User: What chemical problem does this site on the DUF427 domain-containing protein from Bacteroidota pose for a nanobody?

Target: MMKAIFNNQIIAESDQTISFEGNTYFPKDSIIKKYFKKSEASSVCDEKGVAHYYNVQVINKFRDEAAWCYTETSDYAKEIEGYVAFWKGIRIVKEE

Starting nanobody: QVQLVESGGGLVQAGGSLRLSCAASGRIDSTYSIGWFRQAPGKEREIVGAIKWNGKTTYYADSVRGRVTISRDYAQNTVYLQMNSLKPEDTAVYYCAAALVLFGPVATSLSDYSYWGQGTQVTVSS

Here is the predicted structure of the unmutated complex.
Amino acid sequence: MMKAIFNNQIIAESDQTISFEGNTYFPKDSIIKKYFKKSEASSVCDEKGVAHYYNVQVINKFRDEAAWCYTETSDYAKEIEGYVAFWKGIRIVKEE
Amino acid sequence: QVQLVESGGGLVQAGGSLRLSCAASGRIDSTYSIGWFRQAPGKEREIVGAIKWNGKTTYYADSVRGRVTISRDYAQNTVYLQMNSLKPEDTAVYYCAAALVLFGPVATSLSDYSYWGQGTQVTVSS
């Protein structure tokens, strides 16, 4: 069971995560949507496709572009299409 | 440590083009982001765009989209900012910066960037 934690709150939790290029990717239906707001930012990766960013807010703590999702992926990145990954100090923990 | 030196600034007429260079040295991980920022007098420093050191992921701010291109020269450890169709509003000090946030897509926020060059002045006359 993998969990993403920000400001002492679980913001995503799943046993169906994918490890890809050093990141833990959560199924989109495993995020707690009230903590996420889509950013206008997007970036383009030649090998994976377009990443869309999400801001994360829990109570009074805010982290801009702290999550991303590849939505229209290449064959190389197909397995993570629609999955959400985290960086910028959002903790990823494994609990058994 | 990462060390960054910008060059290529100067005076250019509106509508013109200019290419800025950022020479990078030190130990640079392929997952680092290199960003170009600018700061006009009296304004906040803002991102222009960014590239992963591996060259494969790019981001451009809406204010410059379609007018700039960021590229990397692997042989010379240099990142370029090609600016076209320059406007007087593009007048600013331009900075190259590095973000050491690993394994994500390219970093797009000012607070992500920890290492900075000294800056190079770009002045666009009307």

Advisor: A binder has to fit against aromatic rings while satisfying nearby charges and backbone groups. The target presents Y53, W68 and W87, acidic E47, D64 and E65, basic K88, and exposed backbone at V44 and D46. The starting nanobody meets that backbone with CDR2 and the rings with CDR3. Numbering is sequential along each chain, not by an antibody scheme. All structures and binding effects here are computed, and only experiments could confirm them.

User: What do the binder mutations L102F, G104F and P105T do?

Advisor: They are predicted to impair binding severely. Originally, P105 rests against target Y53, W68 and W87, while L102 and G104 only graze the site. The mutant has no reliable pose, so crowding by the two phenylalanines is only a guess.

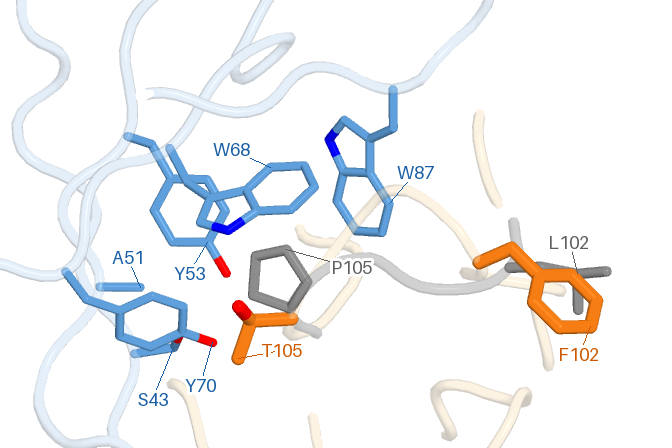
P105T and L102F, laid onto the earlier pose near target Y53, W68 and W87, with old side chains gray, new ones orange and target residues blue. Throughout, dashed lines are the polar contacts of just the one model drawn; the text counts only contacts that most of the models share.

User: What about K56D, T58F and G104I?

Advisor: Predicted affinity falls. The backbone hydrogen bonds from positions 56 and 58 to target D46 and V44 survive, and F58 and I104 gain nonpolar contacts. However, D56 replaces a salt bridge to target E47 with like charges side by side, a plausible cost. The starting design remains the best so far.

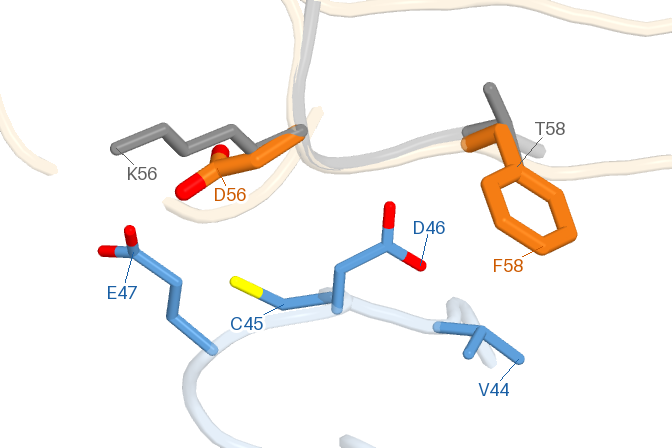
K56D and T58F beside target V44, C45, D46 and E47.

User: And P105L with D112T?

Advisor: Predicted affinity drops sharply. The mutations remove the proline that sits against the target's rings and the carboxylate that pairs with target K88. Either could matter, and the mutant cannot be placed with confidence.

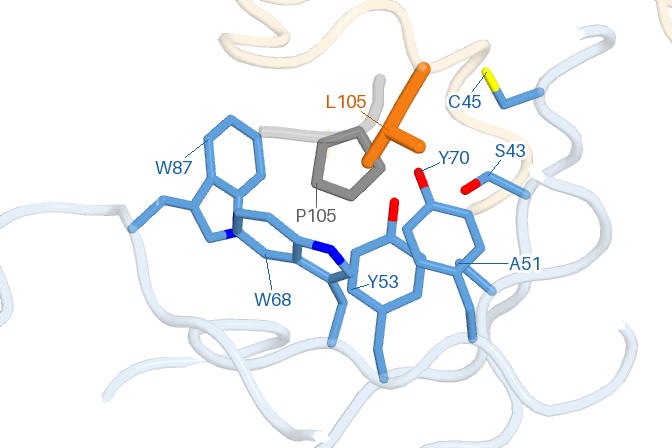
P105L near target Y53, W68 and W87.

User: How do L102F, G104A and P105A fare?

Advisor: This mutant is predicted to bind far more weakly. Alanine at 105 offers the target's aromatics less surface than proline and restrains the backbone less. That may contribute, but the pose is uncertain and three neighbouring positions change together.

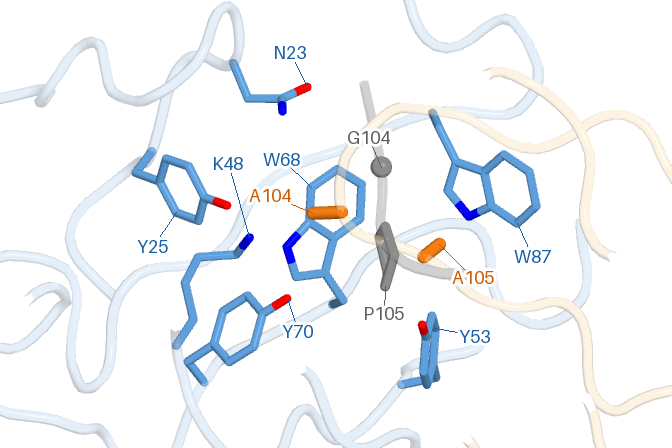
P105A and G104A near target N23, Y53, W68 and W87.

User: What happens with T58I, P105R and A107I?

Advisor: They are predicted to impair binding greatly, and no dependable pose emerges. Arginine brings a long, charged chain to the proline's aromatic surroundings, and isoleucine adds bulk where A107 just brushes target W87. Either might fit poorly.

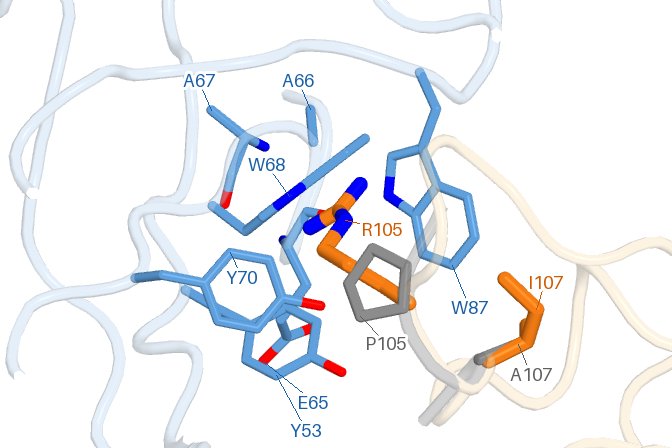
P105R and A107I, laid onto the earlier pose near target Y53, E65, W68 and W87.

User: What about G104Y and V106M?

Advisor: Predicted affinity falls steeply. Y104 lies against target W68 and W87, but the backbone hydrogen bond from position 106 to target Y53 disappears. The larger side chains may shift the loop, so added contact need not mean a better fit.

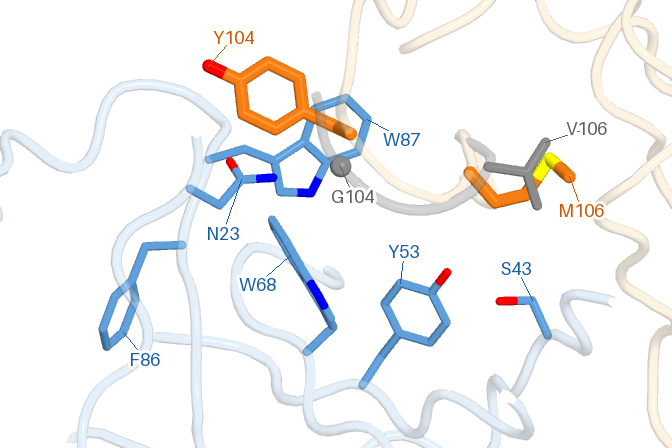
G104Y and V106M near target Y53, W68 and W87.

User: And Y59Q, G104Q and T108I?

Advisor: Together they are predicted to impair binding heavily. Q104 hydrogen-bonds to target N23 and meets both tryptophans, while I108 touches target A41, Y53 and E65. Position 59 moves from target A41 to S42 and S43, and binder F103 and P105 lose contact with G22 and W87, respectively. These exchanges do not clearly explain so large a fall.

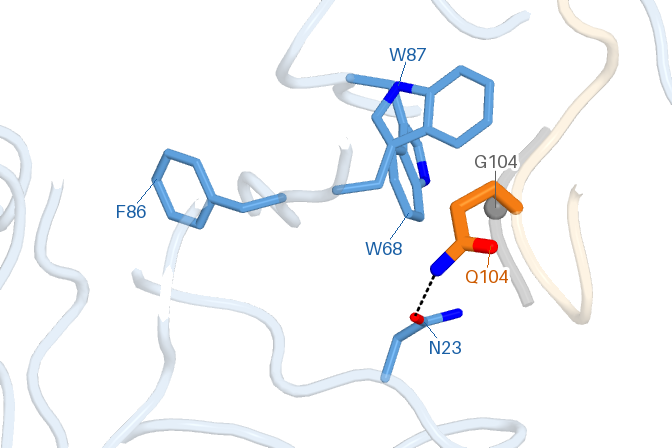
G104Q near target N23, W68 and W87.

User: How do F103N and S109K fare?

Advisor: They are predicted to improve binding, and this mutant becomes the best design so far. S109 hydrogen-bonded to target D64 and E65, whereas K109 lies along both and forms a salt bridge with E65, suiting that acidic patch. N103 gives up the phenylalanine's contact with target G22 but keeps the backbone hydrogen bond to N23. Binder D62 also no longer sits close to the like-charged target E40. The new charge pair is a plausible cause, though neither mutation is seen alone.

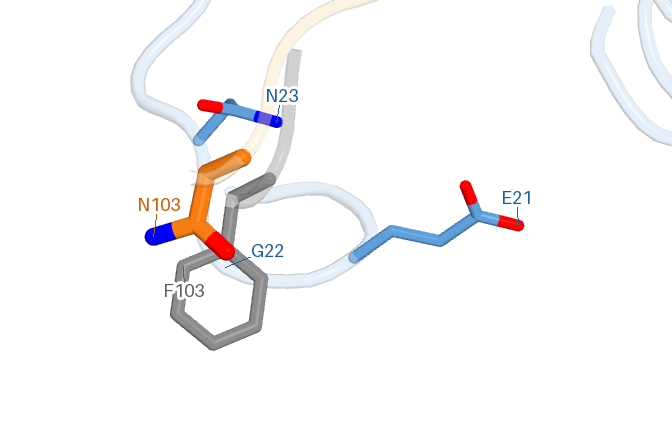
F103N beside target E21, G22 and N23.

User: With those two carried forward, what do G104M and D112S do?

Advisor: Predicted affinity falls a long way. M104 reaches target Y53, W68 and W87, while binder P105 loses Y53 and W87. S112 cannot keep the salt bridge to target K88, and the one between binder K109 and target E65 also goes. Losing both probably outweighs the methionine's contacts.

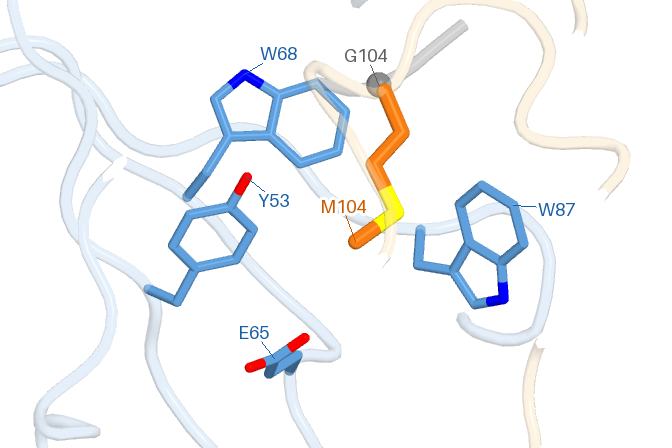
G104M near target Y53, E65, W68 and W87.

User: What about K56F and K109Y?

Advisor: The pair is predicted to impair binding severely. The lysines form salt bridges with target E47 and E65, which uncharged rings cannot replace. That is a likely reason, although the mutant's placement is unresolved.

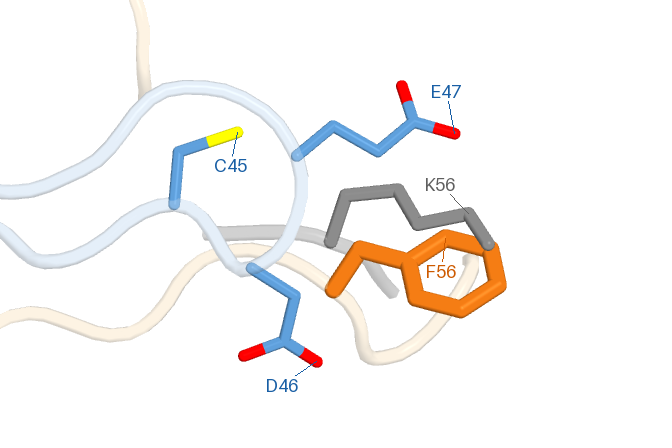
K56F beside target C45, D46 and E47.

User: And L102V with G104P?

Advisor: A large drop in affinity is predicted. V102 loses the leucine's faint contact with target W87, and P104 meets that ring while P105 leaves it. The contacts explain little, but two consecutive prolines may constrain the loop awkwardly.

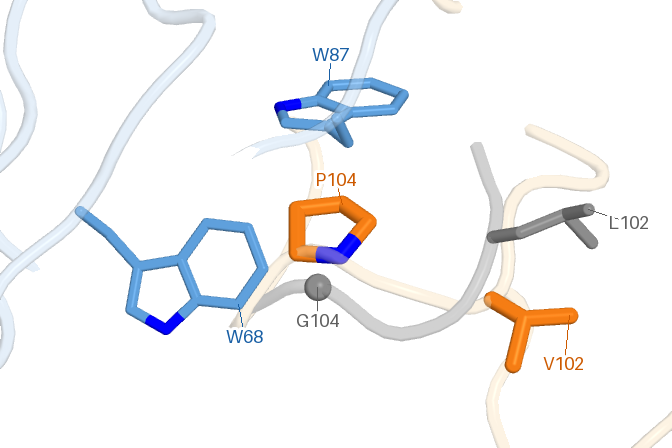
G104P and L102V near target W68 and W87.

User: What happens with T57S and A107R?

Advisor: Predicted affinity is much lower, with no trustworthy pose. Serine lacks the methyl group of T57, which rests against target C45. Arginine may be too large for the spot beside target W87, and it could bring positive charge near K88.

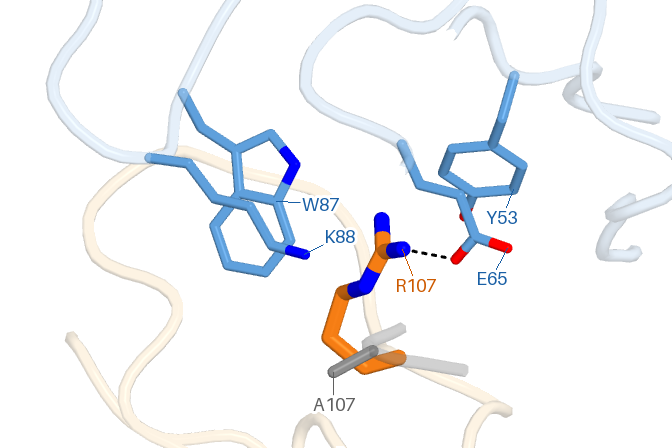
A107R near target Y53, E65, W87 and K88.

User: How do K56N and P105Y fare?

Advisor: They are predicted to impair binding greatly. The nanobody adopts a different pose, in which neither new residue keeps a steady target contact. Position 56 loses its links to target D46 and E47, and position 105 leaves the aromatic cluster. Disturbing both loops at once may make the original arrangement untenable.

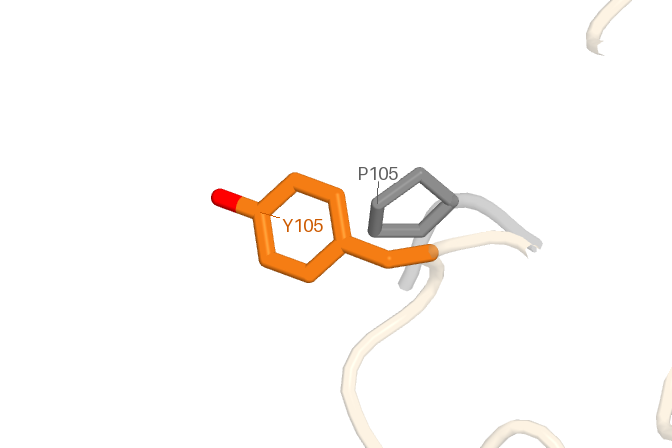
P105Y, with the old binder laid onto the new pose and no target residue close enough to be drawn.

User: What about V101L, T108S and D112Y?

Advisor: Predicted affinity falls sharply. In the best design so far, V101 touches target W87 and K88, T108 hydrogen-bonds to E65, and D112 pairs with K88. Tyrosine removes that charge pair, but without a credible pose the two subtler mutations cannot be cleared.

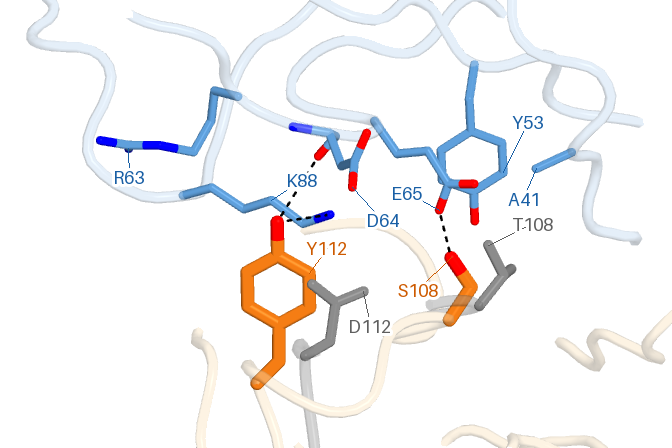
D112Y and T108S near target D64, E65 and K88.

User: And T57P, N103D and G104R?

Advisor: These are predicted to impair binding strongly, leaving the pose in doubt. Proline could distort the CDR2 stretch that pairs with the target's backbone. D103 adds negative charge near target E21, and R104 needs far more room beside the tryptophans than glycine does. Any of these could contribute.

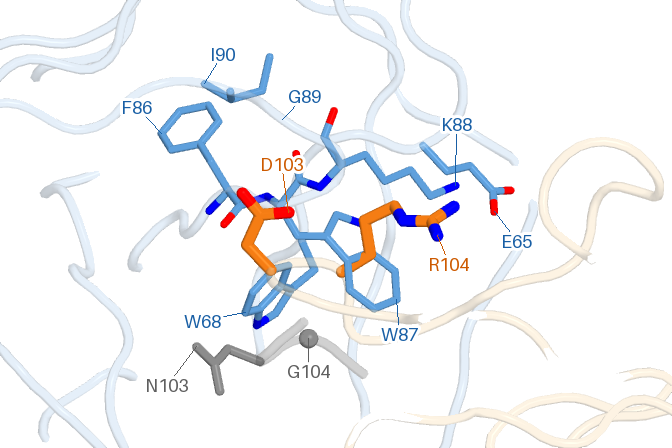
N103D and G104R, laid onto the earlier pose near target E65, W68, W87 and K88.

User: What do N103M, P105S and D112E do?

Advisor: Much weaker binding is predicted, and no convincing pose appears. Glutamate keeps the charge that pairs with target K88, though with longer reach, while serine puts a small polar group among the target's rings. Every mutant that replaces P105 fares badly, which implicates the proline, although it never changes alone.

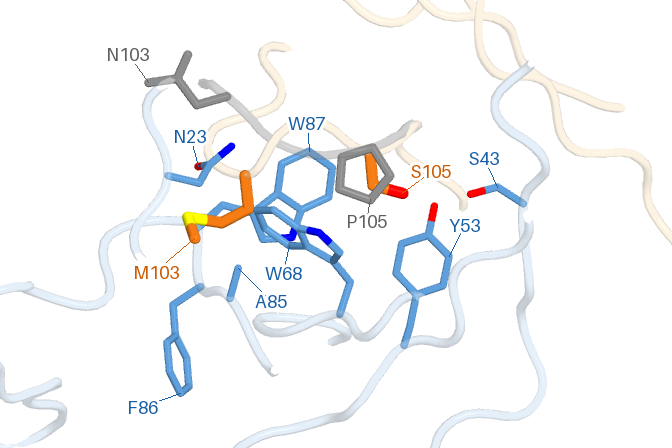
P105S and N103M, laid onto the earlier pose near target N23, Y53, W68 and W87.

User: What about S30N, N54D and G104A?

Advisor: Predicted affinity rises, making this the best design so far. Positions 30 and 54 have no steady target contact before or after. A104 settles against target W68 and W87, which glycine only skimmed. Binder N103 now touches target G22 and hydrogen-bonds to its backbone, and A107 gains W87, while P105 keeps only W68.

A methyl group may be enough to fill the space without crowding it, though the other two mutations could act indirectly. G104A also appears in the much poorer mutant with L102F and P105A, so any benefit seems to depend on its neighbours.

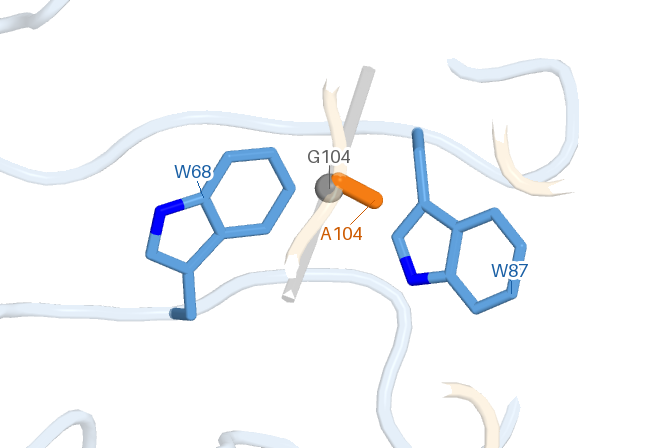
G104A beside target W68 and W87.

User: Which design is best overall?

Advisor: The one carrying S30N, N54D, F103N, G104A and S109K. It is predicted to bind far better than the starting nanobody, and its modelled interface is confident.

Final nanobody: QVQLVESGGGLVQAGGSLRLSCAASGRIDNTYSIGWFRQAPGKEREIVGAIKWDGKTTYYADSVRGRVTISRDYAQNTVYLQMNSLKPEDTAVYYCAAALVLNAPVATKLSDYSYWGQGTQVTVSS

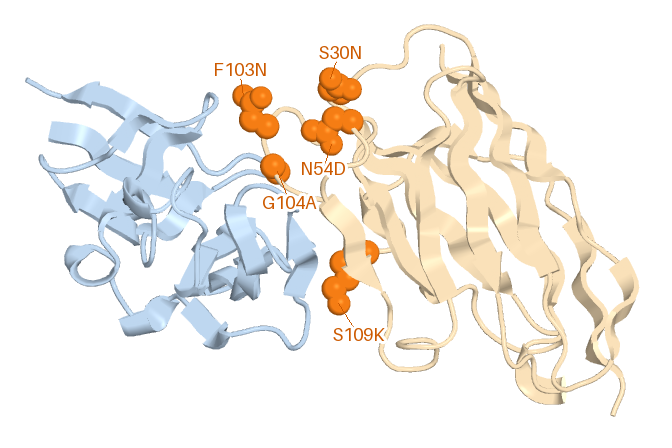
The whole final complex, with the target pale blue, the binder pale orange and side chains that differ from the start as orange spheres.

User: So what does this target want from a binder?

Advisor: The predictions favor a compact CDR3 against the aromatic cluster. Binder V101, A104 and A107 meet target W87, A104 and P105 meet W68, and the backbone of V106 hydrogen-bonds to Y53. Polar N103 suits the edge at target G22 and N23. In CDR2, the backbones of K56 and T58 pair with target D46 and V44, while T57 and Y59 rest against C45 and A41.

They also favor complementary charges around that core: lysine at 56 for target E47, lysine at 109 for E65, and aspartate at 112 for K88, even though it lies near target D64. The hydroxyl-bearing T108 adds a hydrogen bond to E65.

The changes to avoid are replacing P105, putting anything larger than alanine at 104, enlarging A107 and giving up the salt bridges. Since every mutant combines mutations, these are patterns across the predictions, and no single position's effect is isolated.